Biochemist: The target is a muconolactone isomerase domain-containing protein from Tannerella: MTEYYLLECMIPDELPDKQFVESTKALLSFSRLMKCPCRQVQGENYWLVELPADQYAFCEAINAFEAFCPLYQIAHSLQYYPVETCPIRVK

The starting nanobody, numbered sequentially along the chain, is: QVQLAETGGGLVQPGGARTLSCAASESNFRIIIMGWYRQAPGKPRELVAEIVGNRAANYGDSLKGRFTISRDNAANTVNLQMNNLAPEDTALYYCNAFILRGGIVGDYWGQGTQVTVSS

The two are predicted to dock like this:
Amino acid sequence: MTEYYLLECMIPDELPDKQFVESTKALLSFSRLMKCPCRQVQGENYWLVELPADQYAFCEAINAFEAFCPLYQIAHSLQYYPVETCPIRVK
Amino acid sequence: QVQLAETGGGLVQPGGARTLSCAASESNFRIIIMGWYRQAPGKPRELVAEIVGNRAANYGDSLKGRFTISRDNAANTVNLQMNNLAPEDTALYYCNAFILRGGIVGDYWGQGTQVTVSS
């Protein structure tokens, strides 16, 4: 059974415009580099990043995002979702 | 595929003004960032302005104040108002967009529109 781990990422609204744009661009570019699909939710500053299901790929991805996020003031939280309740996959 | 179409280039006298526009050709995607870059002959491509949604804008060094970016999300367009143009602003101006499609981010570029400021 496929389980979903999502990285919830939030870019603080109070960041100056330059930093907000840079952090958004950085998150998008890093998500693409890591091949972790992402979705913008609940406004312009809240993101869900889908982490790989493979155990080794999962560990590499979460370690990479944990190192990446502080560089751009991105708050993050790892969340587990069963398939039926996954925000990315719920119809 | 997504195509970005620039308009508004041309010849301008020093001190003049010009507005560039860029429109995206499709609407089955989410455009996150739209912006403008420019490249003069023999120089690297450089950021002019970029905007997330229609609220947070970043500008290239020393361009804020003269250049203003704005975005119409309903029309999937971005505009660049350029004022007090000088010969050093002569360049090929490219529209750029970061677009989500099925959770995958793509980086898209227009063909470019030439702005020439004659001395």
């Amino acid at each position: 059974m496929t389980e979903y781990y999502l990285l919830e990422c939030m870019i603080p609204d109070e960041l100056p415009d330059k930093q907000f744009v840079e952090s958004t661009k950085a998150l998008l570019s890093f998500s693409r580099l890591m091949k972790c699909p992402c979705r913008q939710v609940q406004g312009e500053n809240y993101w869900l990043v889908e982490l790989p299901a493979d155990q080794y790929a999962f560990c590499e991805a979460i370690n990479a995002f944990e190192a990446f996020c502080p560089l751009y003031q991105i708050a993050h939280s790892l969340q587990y979702y069963p398939v039926e309740t996954c925000p990315i996959r719920v119809k | 595929q997504v195509q970005l179409a620039e308009t508004g280039g041309g010849l301008v006298q020093p001190g003049g003004a010009r507005t560039l526009s860029c429109a995206a050709s499709e609407s089955n995607f989410r455009i996150i960032i739209m912006g403008w870059y420019r490249q003069a002959p023999g120089k690297p491509r450089e950021l002019v302005a970029e905007i997330v949604g229609n609220r947070a804008a970043n500008y290239g060094d020393s361009l804020k104040g003269r250049f203003t970016i704005s975005r119409d999300n309903a029309a999937n367009t971005v505009n660049l108002q350029m004022n007090n143009l000088a010969p050093e602003d002569t360049a090929l101006y490219y529209c750029n967009a970061f677009i989500l499609r099925g959770g995958i981010v793509g980086d898209y570029w227009g063909q470019g529109t030439q702005v020439t400021v004659s001395s």

Structural biologist: All the structures and binding effects we discuss are computed predictions, not laboratory measurements.

Biochemist: The first mutant combines I32M, G103A and G106A. In CDR1, Ile32 rests against target Leu28 and Trp47. In CDR3, Gly103 makes a backbone-to-backbone hydrogen bond with target Cys38, and Gly106 grazes target Arg32. Would I regret ordering it?

Structural biologist: Probably; predicted binding gets worse. Met32 and Ala103 keep the same partners and Ala106 loses only a marginal contact, so the contacts don't explain the drop.

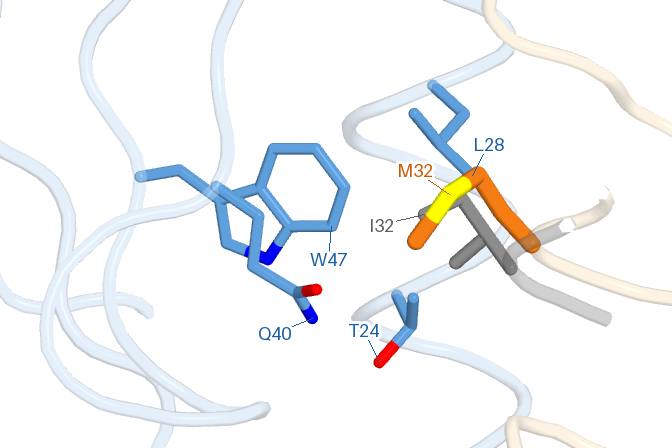
I32M near target Leu28 and Trp47, with the old side chain gray, the new one orange and target residues blue. Each close-up shows one of several predicted models, with close polar atoms joined by dashes; only those that persist from model to model count as bonds in the text.

Biochemist: Ile33 lies against target Thr24, Lys25 and Leu28. In CDR2, Arg55 forms salt bridges with target Asp13 and Glu44, while Ala56 meets target Asp17 and Phe20. Do I33K, R55K and A56V together strengthen or weaken the complex?

Structural biologist: They weaken it greatly in the prediction, leaving no reliable binding pose. Lysine beside target Lys25 may be repelled, but no edit is isolated.

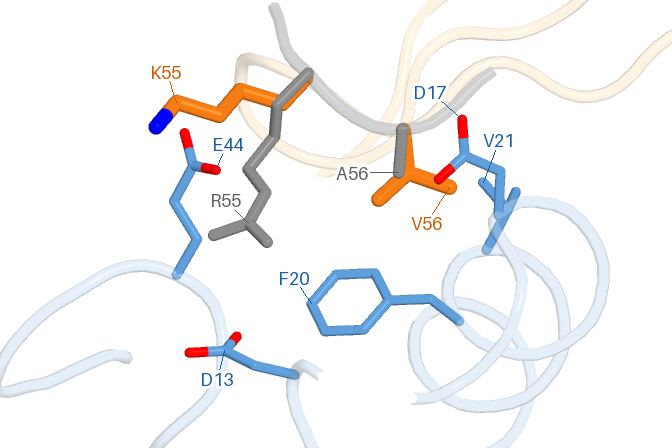
R55K and A56V, laid onto the parent's pose, near target Asp13, Asp17, Phe20 and Glu44.

Biochemist: What's your best estimate for F98Y, G103R and V105K in CDR3? Phe98 contacts target Lys25 and Leu28, Gly103 bonds to target Cys38, and Val105 touches target Leu28 and Arg32.

Structural biologist: Much weaker binding, by this estimate, and the nanobody's placement becomes uncertain. Adding positive charge near target Arg32 while removing nonpolar cover from target Leu28 could contribute.

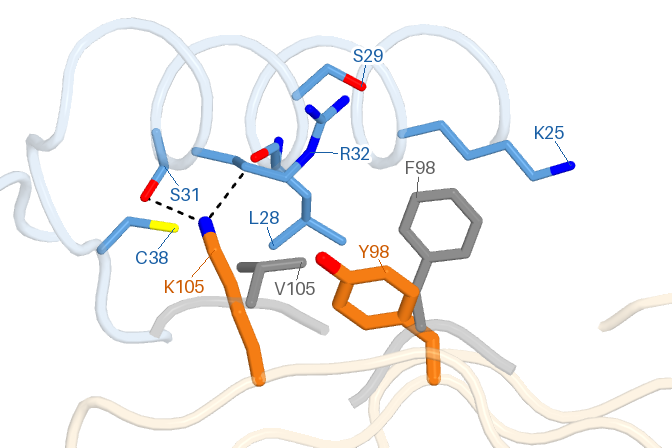
V105K and F98Y beside target Lys25, Leu28 and Arg32.

Biochemist: Val52 sits on target Phe20, Val21 and Thr24, while Asn54 and Asp107 skim target Glu44 and Arg32, respectively. Is binding enhanced by V52R, N54R and D107F?

Structural biologist: No, it's predicted to be sharply diminished, with no trustworthy pose. A long, charged arginine may fit poorly on that largely nonpolar stretch of helix.

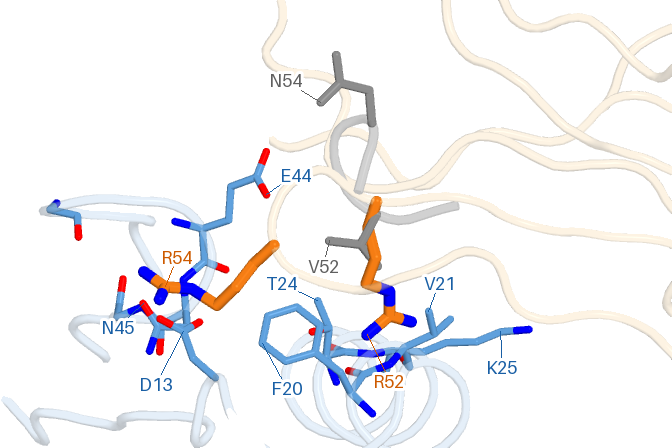
V52R and N54R, laid onto the parent's pose, near target Phe20, Val21, Thr24 and Glu44.

Biochemist: Would G103E alone, at the backbone link to target Cys38, hurt how the nanobody sticks?

Structural biologist: Yes, it's predicted to hurt. Glu103 keeps the bond and reaches target Pro37, but lies close to the target's Glu50. Charge repulsion may add to a cost of losing glycine's flexibility.

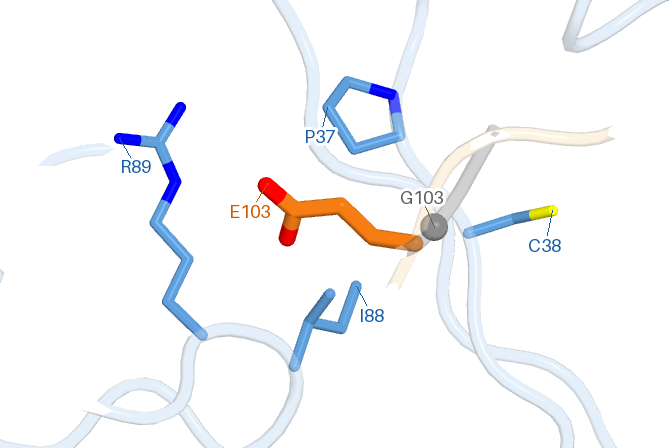
G103E beside target Pro37, Cys38, Ile88 and Arg89.

Biochemist: Gly106 only brushes target Arg32. Is G106D worse at binding than the parent sequence?

Structural biologist: No, it's predicted to be better, so G106D joins the parent sequence. Asp106 still makes only glancing contact with target Arg32. Opposite charges may help at a distance, though no new contact accounts for the gain.

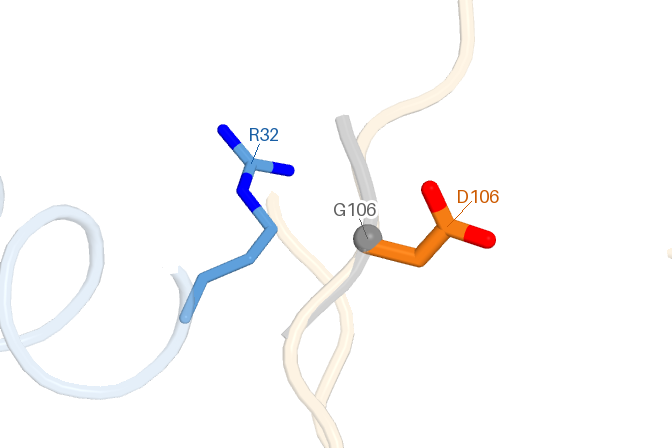
G106D beside target Arg32.

Biochemist: Binder Glu50 touches target Val21 and forms a salt bridge with target Lys25. Ala57 grazes target Asp17 and Val21, and Leu100 leans on target Trp47. Would I regret ordering E50L, A57Y and L100D together?

Structural biologist: Probably; computed binding is far worse, and the pose is unresolved. Removing a salt bridge and placing a charge against tryptophan are both plausible causes.

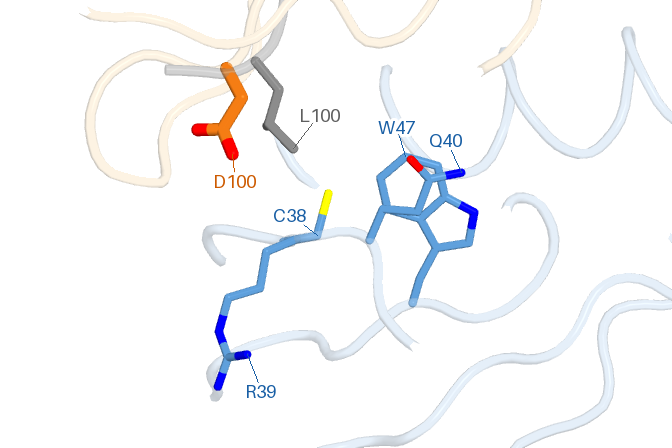
L100D near target Cys38, Arg39, Gln40 and Trp47.

Biochemist: Does E50P alone, replacing that CDR2 partner of target Lys25 and Val21, strengthen or weaken the complex?

Structural biologist: It weakens the modelled complex severely, leaving no dependable pose. Both replacements here remove the acid, suggesting the salt bridge matters, although proline could also distort the nanobody's strand.

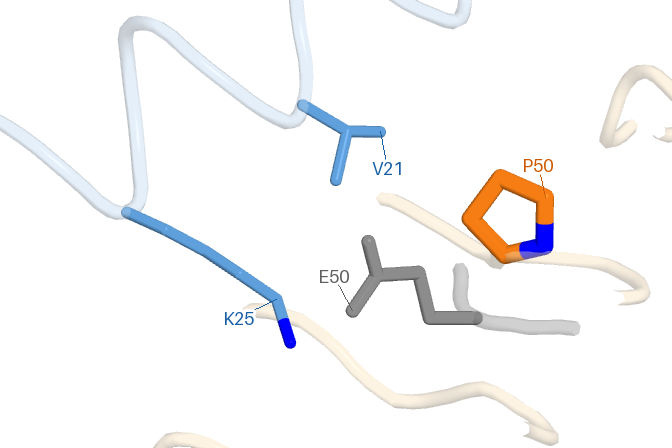
E50P beside target Val21 and Lys25.

Biochemist: What's your estimate for V52R, G103M and V105E? Val52 covers the target's Phe20 patch, Gly103 bonds to its Cys38, and Val105 meets its Leu28 and Arg32.

Structural biologist: Binding is expected to weaken greatly, and the new contacts can't be assigned. Both mutants containing V52R fare badly, consistent with a poor fit for arginine, but each carries other edits.

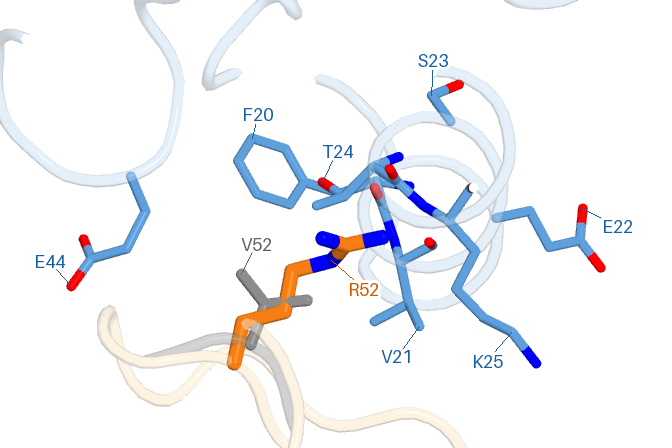
V52R, laid onto the parent's pose, near target Phe20, Val21 and Thr24.

Biochemist: Arg30 in CDR1 hydrogen-bonds to target Gln40, Phe98 lies on target Lys25 and Leu28, and Ile104 has no stable target contact. Do R30S, F98W and I104L enhance binding?

Structural biologist: Yes, predicted binding is enhanced, and all three carry forward. Ser30 and Leu104 have no lasting target contact, while Trp98 spans target Lys25, Leu28, Ser29 and Arg32. The larger ring may help by covering more helix, though its contribution isn't isolated.

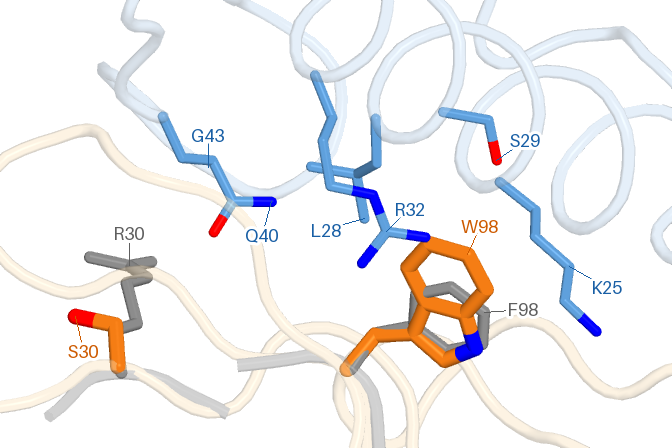
F98W and R30S with target Lys25, Leu28, Ser29, Arg32 and Gln40.

Biochemist: In this parent sequence, Asp106 and Asp107 both form salt bridges with target Arg32, and Gly103 still holds target Cys38. Would G103D, D106A and D107N hurt?

Structural biologist: Yes, they're predicted to hurt. Both bridges disappear, as does Trp98's contact with that arginine. Asp103 keeps its backbone bond and touches target Pro37 and Ile88, but approaches target Glu50. Lost attraction and added repulsion could both matter.

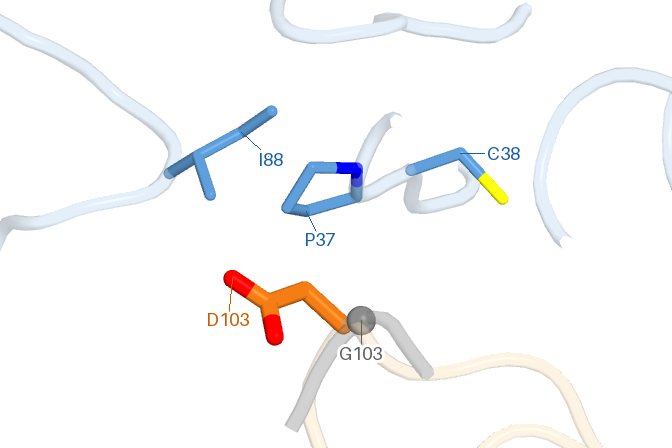
G103D beside target Pro37, Cys38 and Ile88.

Biochemist: Val52 now contacts target Phe20, Val21, Thr24 and Glu44, with Gly103 on target Cys38 and Asp107 on target Arg32. Is the mutant with V52T, G103I and D107Y worse than the parent sequence?

Structural biologist: Yes, worse in the prediction. Thr52 trades its packing for a hydrogen bond to target Glu44, and Tyr107 touches target Arg32 without a salt bridge. Ile33 loses target Leu28, and Trp98 loses target Arg32. Ile103 keeps its bond and adds target Pro37, Ile88 and Arg89, apparently too little to compensate.

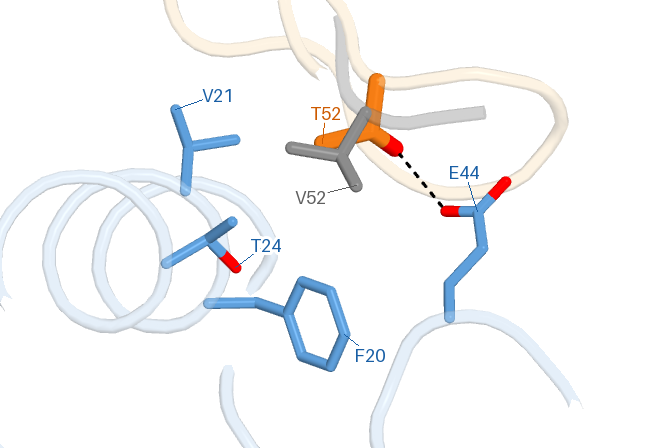
V52T among target Phe20, Val21, Thr24 and Glu44.

Biochemist: Ile33 nestles against target Thr24, Lys25 and Leu28. Is I33Q something I'd regret ordering?

Structural biologist: Not really; predicted binding is about unchanged, and the parent sequence keeps isoleucine. Gln33 merely grazes target Lys25, and target Arg32 loses its Trp98 packing and Asp107 bridge. However, Leu104 gains target Pro37 and Val105 gains a backbone hydrogen bond with target Arg32, perhaps balancing the losses.

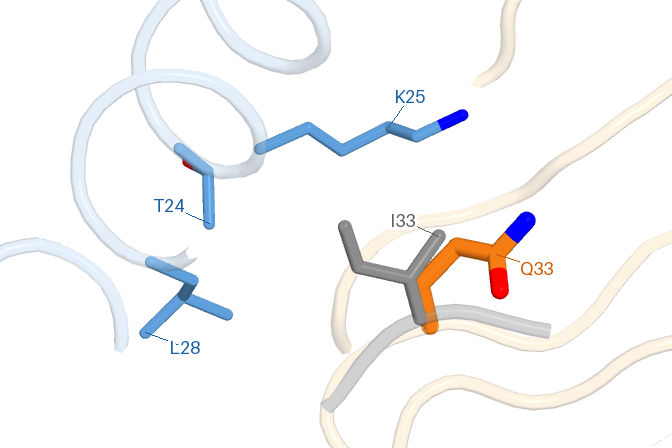
I33Q beside target Thr24, Lys25 and Leu28.

Biochemist: Arg55 currently pairs with target Asp13 and rests on target Glu44, while Asn54 and CDR3's Arg101 lack steady target contacts. Do N54G, R55G and R101S strengthen or weaken the complex?

Structural biologist: They strengthen the modelled complex, and all enter the parent sequence. The backbones of Gly53 and Gly54 now hydrogen-bond to target Glu44, and Asn58 bonds to target Lys18. Gly55 gives up the salt bridge, Val52 loses target Thr24, Ala56 loses target Phe20, and Ser101 stays unengaged. The glycines may let CDR2 settle into a better shape for hydrogen bonding, though R101S could contribute too.

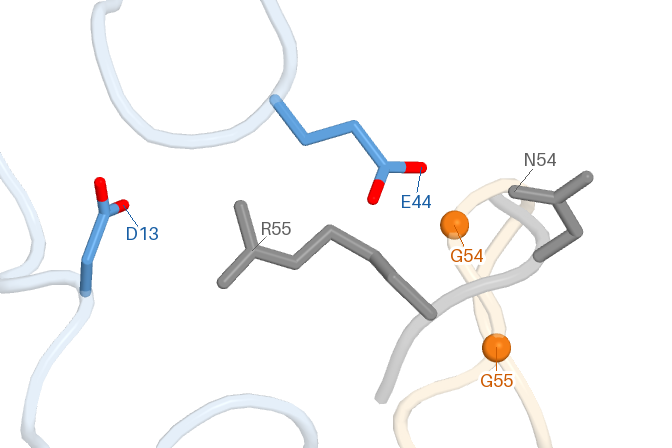
R55G and N54G near target Asp13 and Glu44.

Biochemist: Asn28 in CDR1 has no consistent contact with the target. Would you estimate that N28A strengthens, weakens or preserves binding?

Structural biologist: Preserves it, by this estimate, and the edit isn't kept. Ala28 finds no partner either. Leu104 gains target Lys35 and Pro37, and Val105 a backbone bond to target Arg32, possibly offsetting the helix packing that Ile33 and Val52 lose.

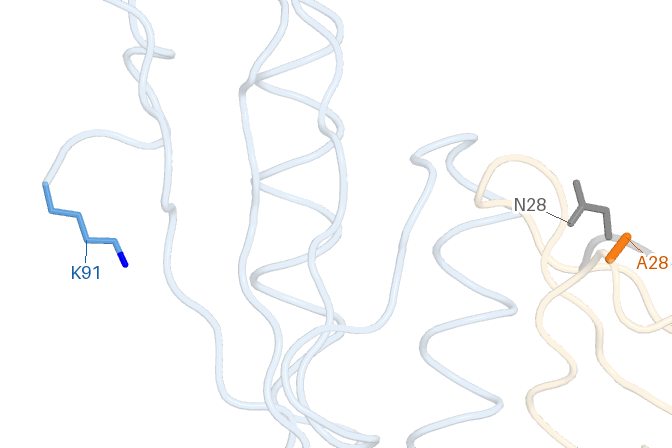
N28A with target Lys91.

Biochemist: Gly54 bonds to target Glu44, Ala56 touches target Asp17, and Gly103 pairs with target Cys38. Is binding enhanced by G54D, A56T and G103P?

Structural biologist: No, computed binding is greatly diminished. Pro103 touches target Pro37 but loses the backbone bond, plausibly because proline lacks an amide hydrogen. Asp54 sits against target Glu44, which loses both backbone bonds and its Val52 contact. Asn58's bond also goes, although Thr56 adds target Phe20.

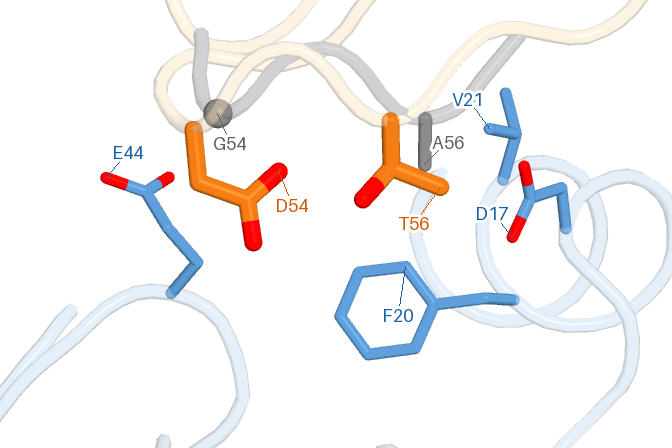
A56T and G54D near target Asp17, Phe20 and Glu44.

Biochemist: Would N28E, G54K and N58Y hurt? Asn28 has no target partner, Gly54 bonds to target Glu44, and Asn58 bonds to target Lys18 while touching target Val21.

Structural biologist: Yes, they're expected to hurt. Glu28 stays free, Lys54 keeps the backbone bond and bridges to target Asp13, and Asp106 regains its bridge to target Arg32. Tyr58 hydrogen-bonds to target Glu22 instead of Lys18, and Val52 loses target Glu44. Given the gains, the contacts don't readily explain the decline.

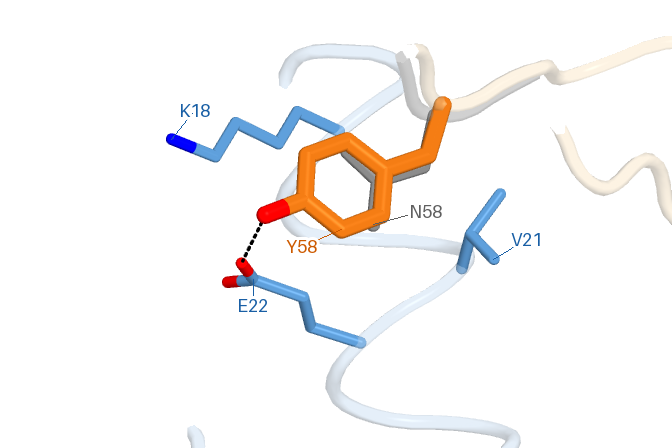
N58Y beside target Lys18, Val21 and Glu22.

Biochemist: Gly53 bonds to target Glu44, Ala56 meets target Asp17, and Asp107 bridges to target Arg32. Is the mutant with G53L, A56I and D107N worse than the parent sequence?

Structural biologist: Yes, predicted binding is worse. Ile56 adds target Phe20, but Leu53 and Asn58 lose their hydrogen bonds, Asn107 cannot form the salt bridge, and Val52 and Trp98 lose some packing. Crowding in CDR2 and the missing charge may share the blame.

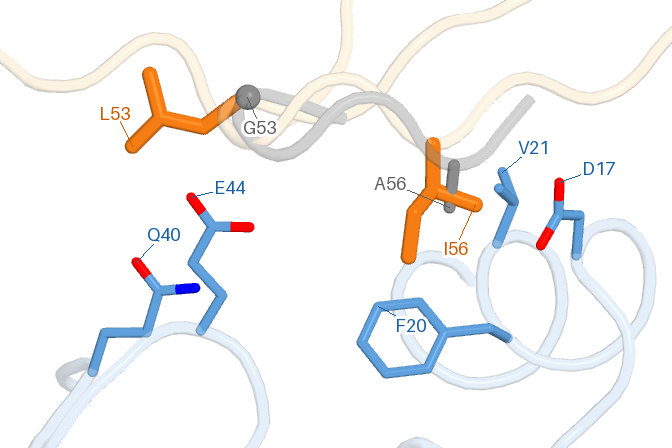
A56I and G53L near target Asp17, Phe20, Gln40 and Glu44.

Biochemist: Which design comes out best overall?

Structural biologist: The one carrying R30S, N54G, R55G, F98W, R101S, I104L and G106D. It has a confidently modelled interface and is predicted to bind far better than the start: QVQLAETGGGLVQPGGARTLSCAASESNFSIIIMGWYRQAPGKPRELVAEIVGGGAANYGDSLKGRFTISRDNAANTVNLQMNNLAPEDTALYYCNAWILSGGLVDDYWGQGTQVTVSS

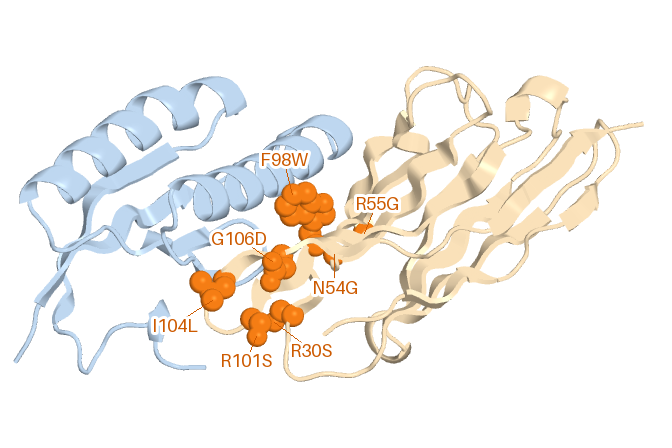
The final complex, with the target pale blue, the binder pale orange and side chains that differ from the start as orange spheres.

Biochemist: So what does this target want from a binder?

Structural biologist: The predictions favor nonpolar cover along the target's helix from Phe20 to Arg32, supplied by binder Val52, Trp98 and Val105, with binder Ile32 and Leu100 against target Trp47. Binder position 33 accepts isoleucine or glutamine. The helix's positive charges suit acidic or polar partners: binder Glu50 and framework Tyr37 for target Lys25, Asn58 for target Lys18, and Asp107, with Asp106 nearby, for target Arg32.

They also favor glycine where the binder's backbone does the bonding, at 53 and 54 against target Glu44 and at 103 against target Cys38. They disfavor proline at binder positions 50 and 103, acids near target Glu50, charges on the nonpolar contacts at 52, 100 and 105, and extra bulk at 56, though most of that evidence comes from combined edits.